User: The target is a carrier domain-containing protein from Flavobacteriaceae.

Target sequence: MQTETDTKTKVKNYIIESTFDDVEKIKDDTLIFEEGILDSMGLLFLIEFLQEEFNLTTSDEELVVENFQSINNIIAFIESKM

Starting nanobody, numbered sequentially along the chain: QVQLVESGGGMVQPGGSLRLSCAASGFTFSSYDMSWVRRAPGKGPEWVSTIKSSDGSTSYADSVKGRFTISRDNAKNTLYLQMNSLKPEDTALYYCTASPNPLEVRYVRDLQYWGQGTQVTVSS

Folding the sequences together gives this model.
Amino acid sequence: MQTETDTKTKVKNYIIESTFDDVEKIKDDTLIFEEGILDSMGLLFLIEFLQEEFNLTTSDEELVVENFQSINNIIAFIESKM
Amino acid sequence: QVQLVESGGGMVQPGGSLRLSCAASGFTFSSYDMSWVRRAPGKGPEWVSTIKSSDGSTSYADSVKGRFTISRDNAKNTLYLQMNSLKPEDTALYYCTASPNPLEVRYVRDLQYWGQGTQVTVSS
């Protein structure tokens, strides 16, 4: 049974596996681009992962960088599409 | 308006050399990571090399290591690719790309800009 908590777990695990940074530094409100955890290519791959894992249909106008700045932002974006 | 214009392609024999240039305008060149990507006939795009804006560090695909050298001249807003010991499998359309900092753009579609490409053909 999938829940909103399951969604957060999948997203957080992806970001942790996508970086060499210390896991303890990655919190739900950590600003992943300001902290250098992901770069532009990292964001593009993250979006591909989200679209496949959560079966999302997105338009270019919906893909705003601000929506992906933290785990909290990403979860809110996913939930807005459900 | 971001513009990337590649030049320096041409036809050369195996073992030959070419130097590609990419003239950039419409953005702060020194702040962008720059890359070369190539597309061979009948194949998808293949990453070739990147030079980072932060520290000038370079990286290369295994297929070109030791033969190709990426460089940039921030004063001239120009990216270069020196290609030595060219092989027939290097035949491709070579694209210059620019990657802005995600914090400087609003839309994901603006995270990578592409030029029109310059053709490199290696044959005897």

Advisor: All the structures and outcomes discussed here are computed predictions, and none has been checked by experiment.

User: The first round mutates the binder's CDR3: L to G at position 103 and V to T at position 108. What happens?

Advisor: The variant is predicted to bind more weakly, so the starting design remains the incumbent, the best so far. There, binder L103 rests against target F33 and E34, while binder V108 touches target I47 and L63 and forms a backbone hydrogen bond with L63. The variant has no reliable pose. Glycine removes a side chain and threonine puts a hydroxyl in a greasy spot, so either could cost hydrophobic packing.

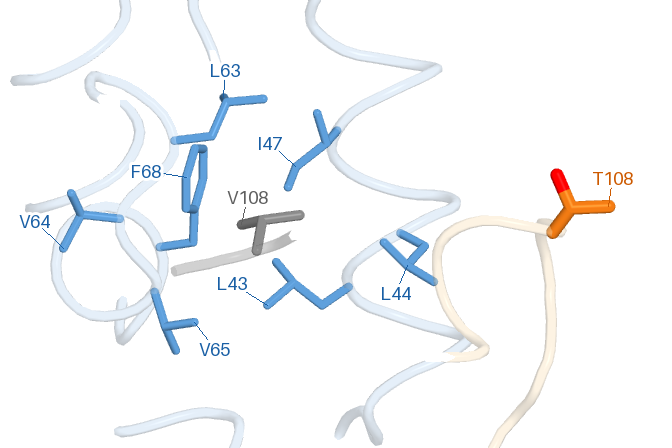
V to T at position 108, overlaid on the earlier pose near target I47 and L63, with the old side chain gray, the new one orange and target residues blue. In every panel, a dashed line is a polar contact in that particular model; a bond that most other predictions lack is treated as absent in the text.

User: What about P to L at position 100?

Advisor: This design is predicted to bind much more tightly and becomes the incumbent. Both residues hydrogen-bond to target S40 through the backbone, so the local contact doesn't explain the gain. The new contacts are in the binder's framework: V37 meets target M41, and P45 meets target F45 and E48. Releasing proline's constraint on CDR3 may let the whole nanobody settle more closely.

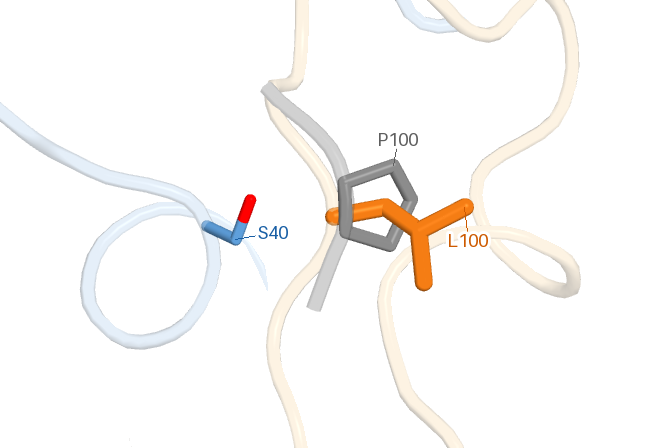
P to L at position 100, beside target S40.

User: How do L to Y at position 103 and Q to E at position 112 fare?

Advisor: They give what is expected to be a much weaker binder, and neither is kept. Tyrosine at 103 retains target E34 but loses F33. Binder Q112 only grazes target S40, M41 and L44, whereas glutamate lies against L44, and binder L111 loses its contact with S40. Giving up an aromatic partner could hurt, as could placing a negative charge against a leucine on an acidic target.

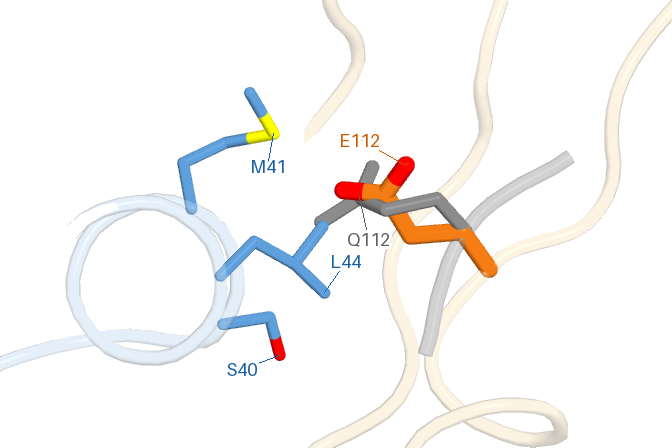
Q to E at position 112, with target S40, M41 and L44.

User: And S to D at position 31 with R to K at position 106?

Advisor: Tighter binding is predicted, and both mutations pass into the new incumbent. Position 31, in CDR1, has no stable contact with the target as either serine or aspartate. At 106, in CDR3, lysine makes the same backbone hydrogen bond with target V65 as arginine. The contacts don't account for the improvement or show which mutation is responsible.

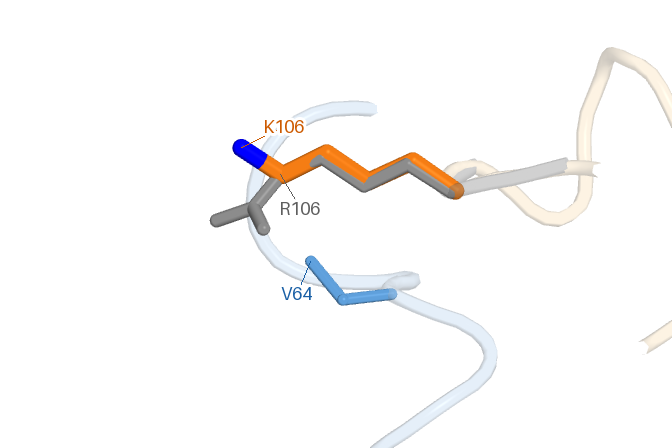
R to K at position 106, near target V64.

User: What comes of K to W at position 106 and L to T at position 111?

Advisor: The result is expected to be a stronger binder and takes over as incumbent. Tryptophan keeps the backbone bond with target V65 and adds packing against V64. Leucine at 111 touches target S40 and L43; threonine gives up L43 but stays against S40 and gains a backbone hydrogen bond to it. Binder V108 now also reaches target L43, V65 and F68, although binder K52 loses its salt bridge with target D39. A smaller residue at 111 may let V108 sit deeper, but this round doesn't separate the two mutations.

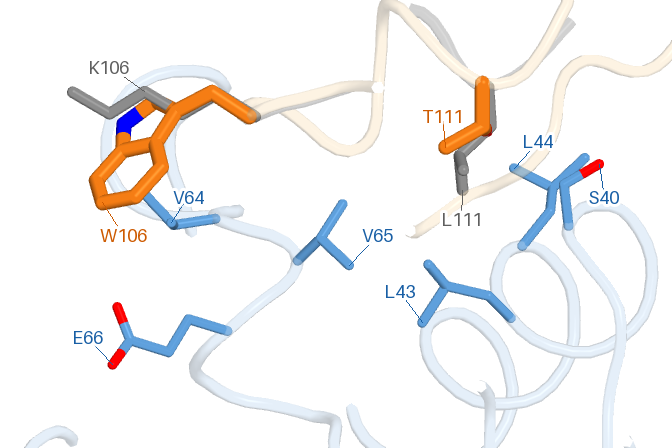
L to T at position 111 and K to W at position 106, with target S40, L43, V64 and V65.

User: How about L to Y at position 100 and P to T at position 102?

Advisor: Predicted binding is much weaker, and the incumbent stays. Its L100 hydrogen-bonds to target S40 through the backbone, and its P102 nestles against target F33 and S40. The variant cannot be placed with confidence. A bulky ring at 100 or the loss of proline's rigidity at 102 might distort this stretch of CDR3.

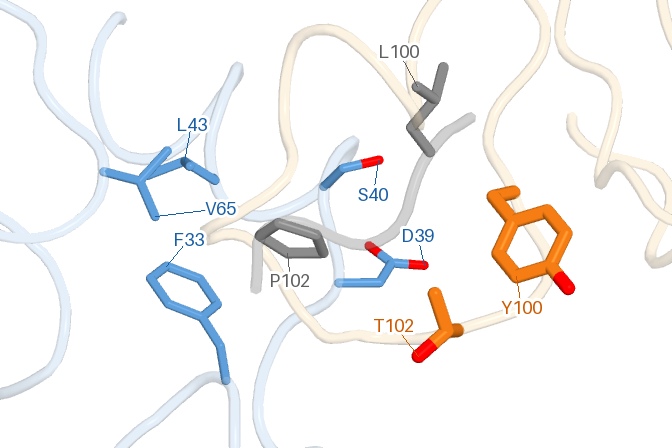
P to T at position 102 and L to Y at position 100, overlaid on the earlier pose near target F33, D39 and S40.

User: What does W to L at position 106 do?

Advisor: Predicted binding is about the same, so the incumbent keeps tryptophan. Leucine preserves both the packing against target V64 and the backbone bond with target V65, which suggests that a large aromatic ring is unnecessary here.

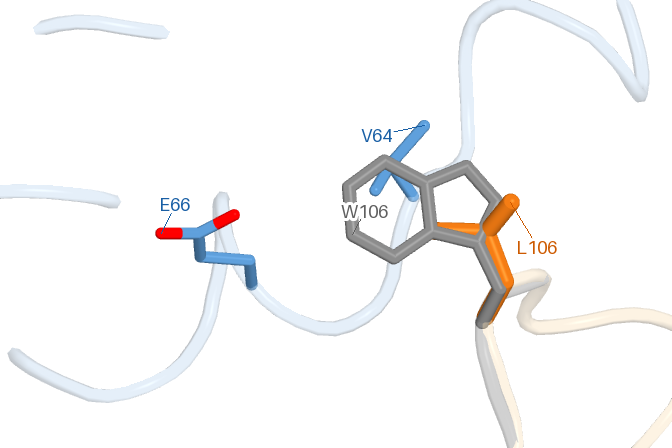
W to L at position 106, with target V64 and E66.

User: What about L to G at position 100 together with R to S at position 109?

Advisor: This variant is predicted to bind much more weakly and is set aside. In the incumbent, L100 bonds to target S40 and R109 lies against target D60; the variant has no dependable pose to compare. Glycine may loosen the loop, and serine removes a positive charge beside an acidic residue, but the pair alone can't tell us which matters.

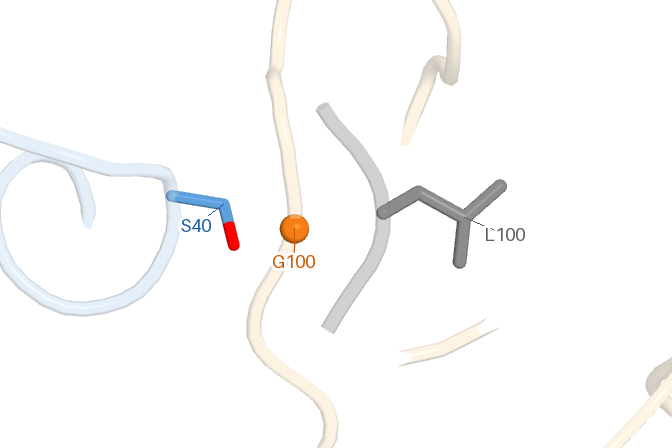
L to G at position 100, beside target S40.

User: And L to G at position 100 by itself?

Advisor: It too is expected to be a much weaker binder, so leucine stays. This mutation is enough to leave the pose uncertain even with binder R109 intact. Glycine could in principle make the same backbone bond to target S40, so the leucine side chain probably helps shape the loop. Proline may be too constrained for that job and glycine too flexible.

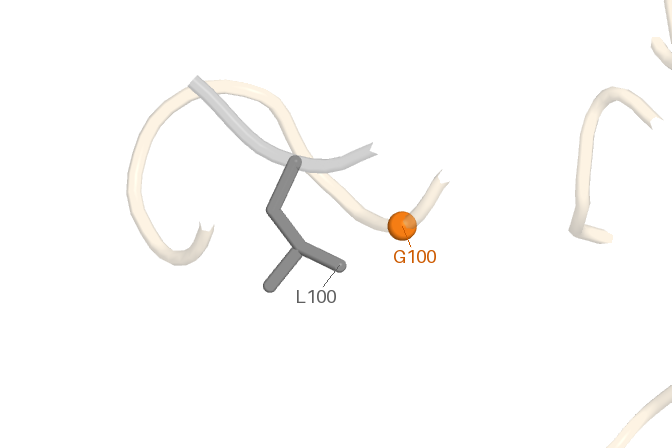
L to G at position 100, with no target residue close enough to be drawn.

User: What happens with S to Y at position 99 and T to K at position 111?

Advisor: Much weaker binding is predicted, leaving the incumbent in place. Binder S99 only brushes target S40 and M41, while binder T111 packs against S40 and hydrogen-bonds to it. No trustworthy pose emerges for the variant. Both replacements are considerably larger, so crowding around target S40 is a plausible cause.

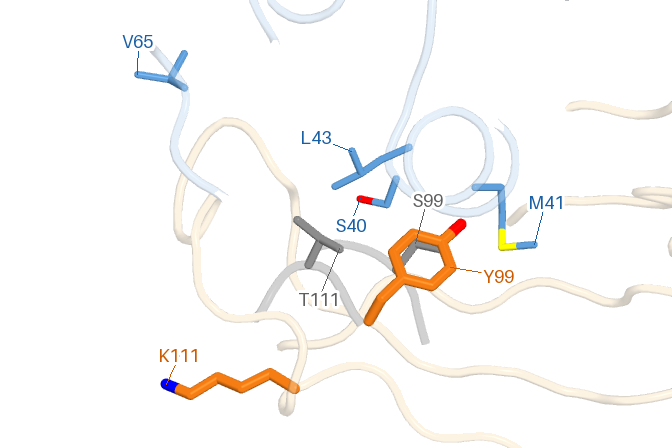
S to Y at position 99 and T to K at position 111, with target S40, M41 and L43.

User: How does the design fare with L to D at position 100 and T to L at position 111?

Advisor: It is predicted to bind far more weakly, and neither mutation is carried forward. Both original residues make backbone bonds to target S40, and the variant's pose is too uncertain to say what replaces them. Leucine at 111 is compatible with binding in the earlier models, so suspicion falls more on aspartate, which puts a negative charge near an acidic target. Its effect isn't isolated, though.

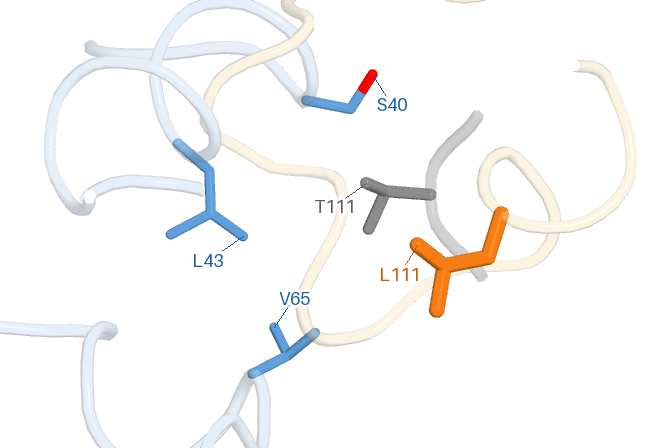
T to L at position 111, overlaid on the earlier pose near target S40, L43 and V65.

User: What about V to F at position 108?

Advisor: Phenylalanine is expected to make a much weaker binder, so valine remains. Binder V108 fits among target L43, I47, L63, V65 and F68, with a backbone bond to L63. The variant finds no convincing pose. This hydrophobic pocket probably has too little room for a phenyl ring, however suitable its chemistry.

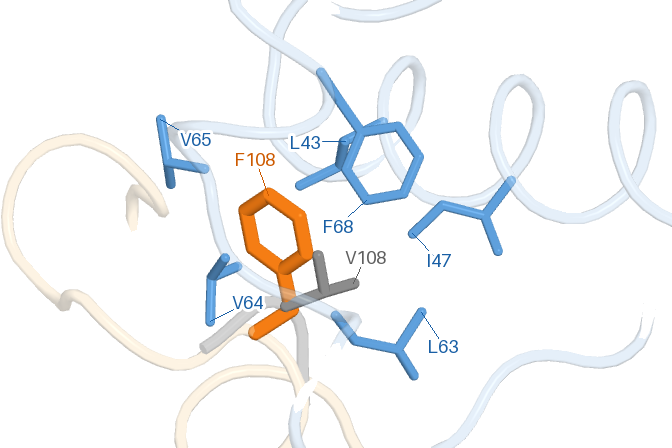
V to F at position 108, among target L43, I47, L63, V65 and F68.

User: And W to Y at position 106?

Advisor: The variant is predicted to bind about as tightly as the incumbent, which stays. Like tryptophan, tyrosine leans on target V64 and keeps the backbone bond with V65. Its smaller ring and added hydroxyl seem to make little difference.

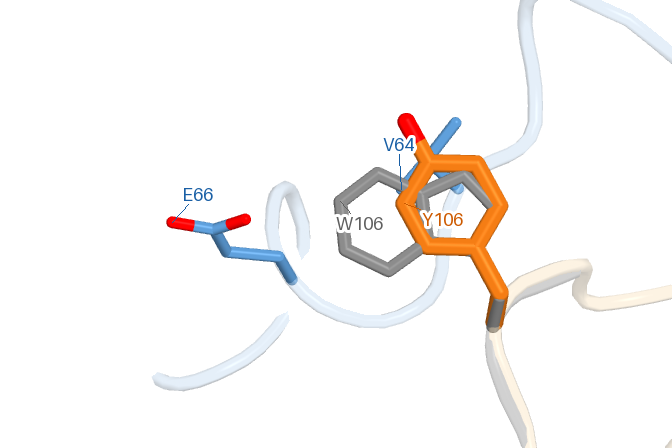
W to Y at position 106, with target V64 and E66.

User: What follows from W to V at position 106?

Advisor: There is essentially no change in predicted binding, and tryptophan is retained. Valine loses the packing against target V64 but holds the backbone bond with target V65. That side-chain contact therefore looks dispensable, while the main-chain pairing persists whichever of these residues supplies it.

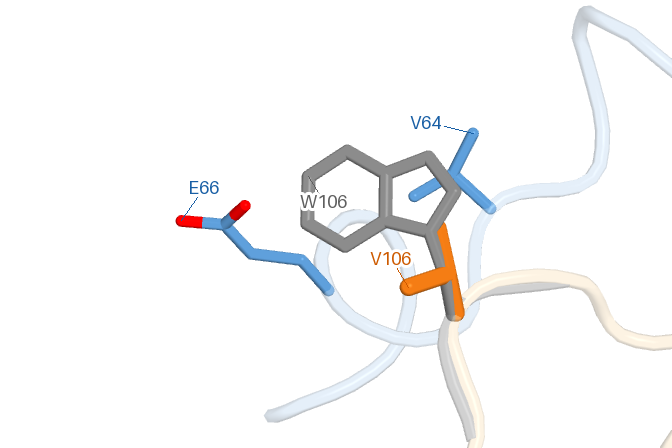
W to V at position 106, near target V64 and E66.

User: How about W to K at position 106 with R to V at position 109?

Advisor: This is expected to be about as strong a binder as the incumbent and doesn't replace it. Lysine loses target V64 but keeps the backbone bond with V65, and valine touches target D60 as arginine does. Unless the mutations offset each other, the positive charge at 109 adds little. The result also hints that the earlier gain from mutating 106 and 111 together owes more to threonine than to tryptophan.

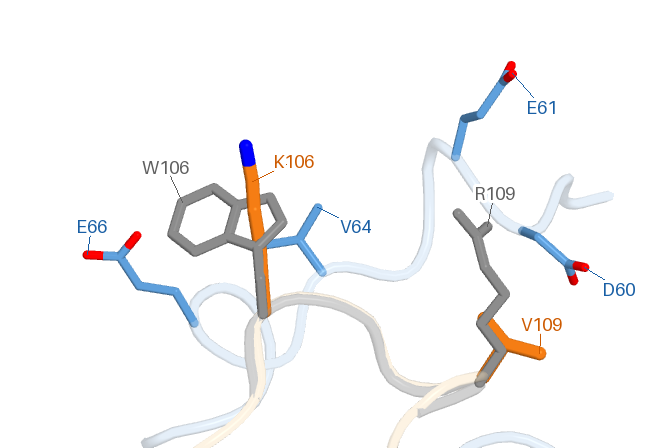
W to K at position 106 and R to V at position 109, with target D60, E61, V64 and E66.

User: What do V to A at position 105 and Y to V at position 107 do?

Advisor: Together they are predicted to make the nanobody bind much more weakly, and both are dropped. Position 105 only skims target V65 with either residue. Binder Y107 lies against target E61 and V64, whereas valine makes just glancing contacts in that area, and binder T111 also loses its packing against target S40. The likelier cause is that valine lacks the reach of the tyrosine ring, though alanine may contribute.

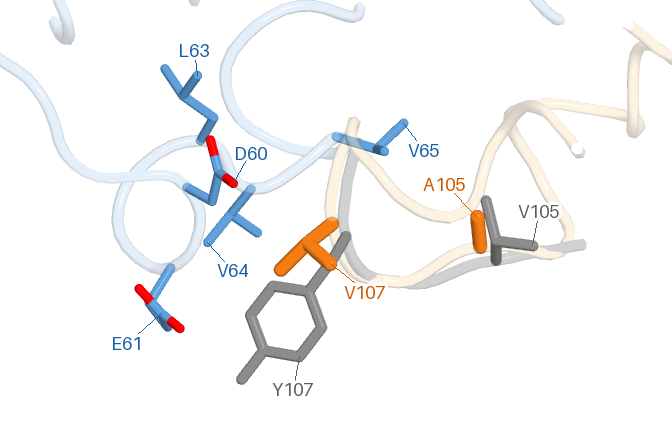
Y to V at position 107 and V to A at position 105, with target E61, V64 and V65.

User: And Y to F at position 107 with T to A at position 111?

Advisor: A much weaker binder is expected, so the incumbent is unchanged. Binder Y107 touches target E61 and V64 and binder T111 holds target S40, but neither replacement keeps a steady contact. The losses spread: binder V37 leaves target M41, and binder V108 leaves target I47. Each mutation removes a hydroxyl, and these modest changes may shift how the nanobody sits, but neither can be blamed alone.

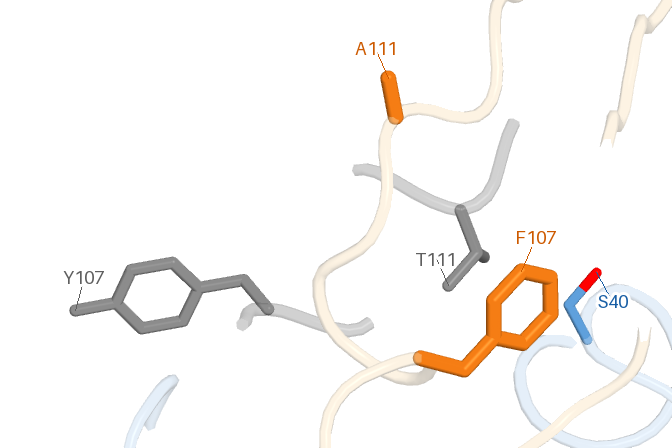
Y to F at position 107 and T to A at position 111, with the old binder overlaid on the new pose near target S40.

User: Which design comes out best overall?

Advisor: It is the incumbent from the fifth round, predicted to bind much more tightly than the starting nanobody and modelled with a confident interface. It carries S to D at position 31, P to L at position 100, R to W at position 106 and L to T at position 111.

Its sequence is: QVQLVESGGGMVQPGGSLRLSCAASGFTFSDYDMSWVRRAPGKGPEWVSTIKSSDGSTSYADSVKGRFTISRDNAKNTLYLQMNSLKPEDTALYYCTASLNPLEVWYVRDTQYWGQGTQVTVSS

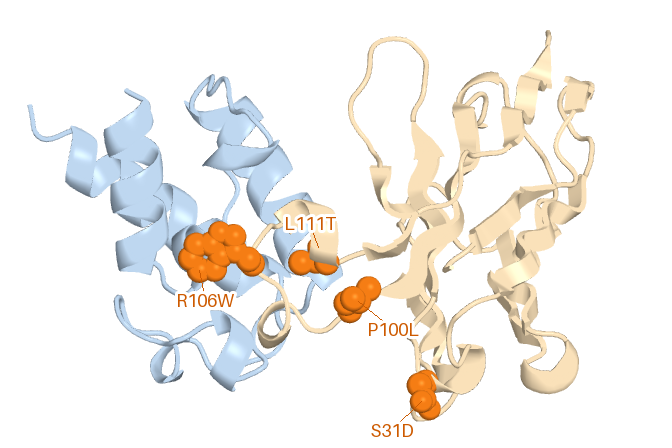
The whole final complex, with the target pale blue, the binder pale orange and the side chains that differ from the start as orange spheres.

User: What does this target want from a binder?

Advisor: The predictions favor a CDR3 that combines snug hydrophobic packing with backbone hydrogen bonds to target S40, L63 and V65. At its center, a compact nonpolar valine at binder position 108 fills the pocket formed by target L43, I47, L63, V65 and F68. Around it they favor leucine at 100, apparently for loop shape, tyrosine at 107 against target E61 and V64, and threonine at 111 against target S40. Binder P102 and L103 cover target F33, while framework V37, P45, W47 and W114 extend the interface over target M41, L44 and F45. The evidence for binder positions 102, 103, 107 and 111 comes only from paired mutations.

Binder position 106 accepts varied side chains with its backbone bond intact, and 109 appears not to need a charge. The predictions argue against proline or glycine at 100 and a bulky ring at 108. More tentatively, they disfavor a polar residue at 108, trimming Y107, stripping the contacts with target F33, and crowding large or charged side chains around target S40.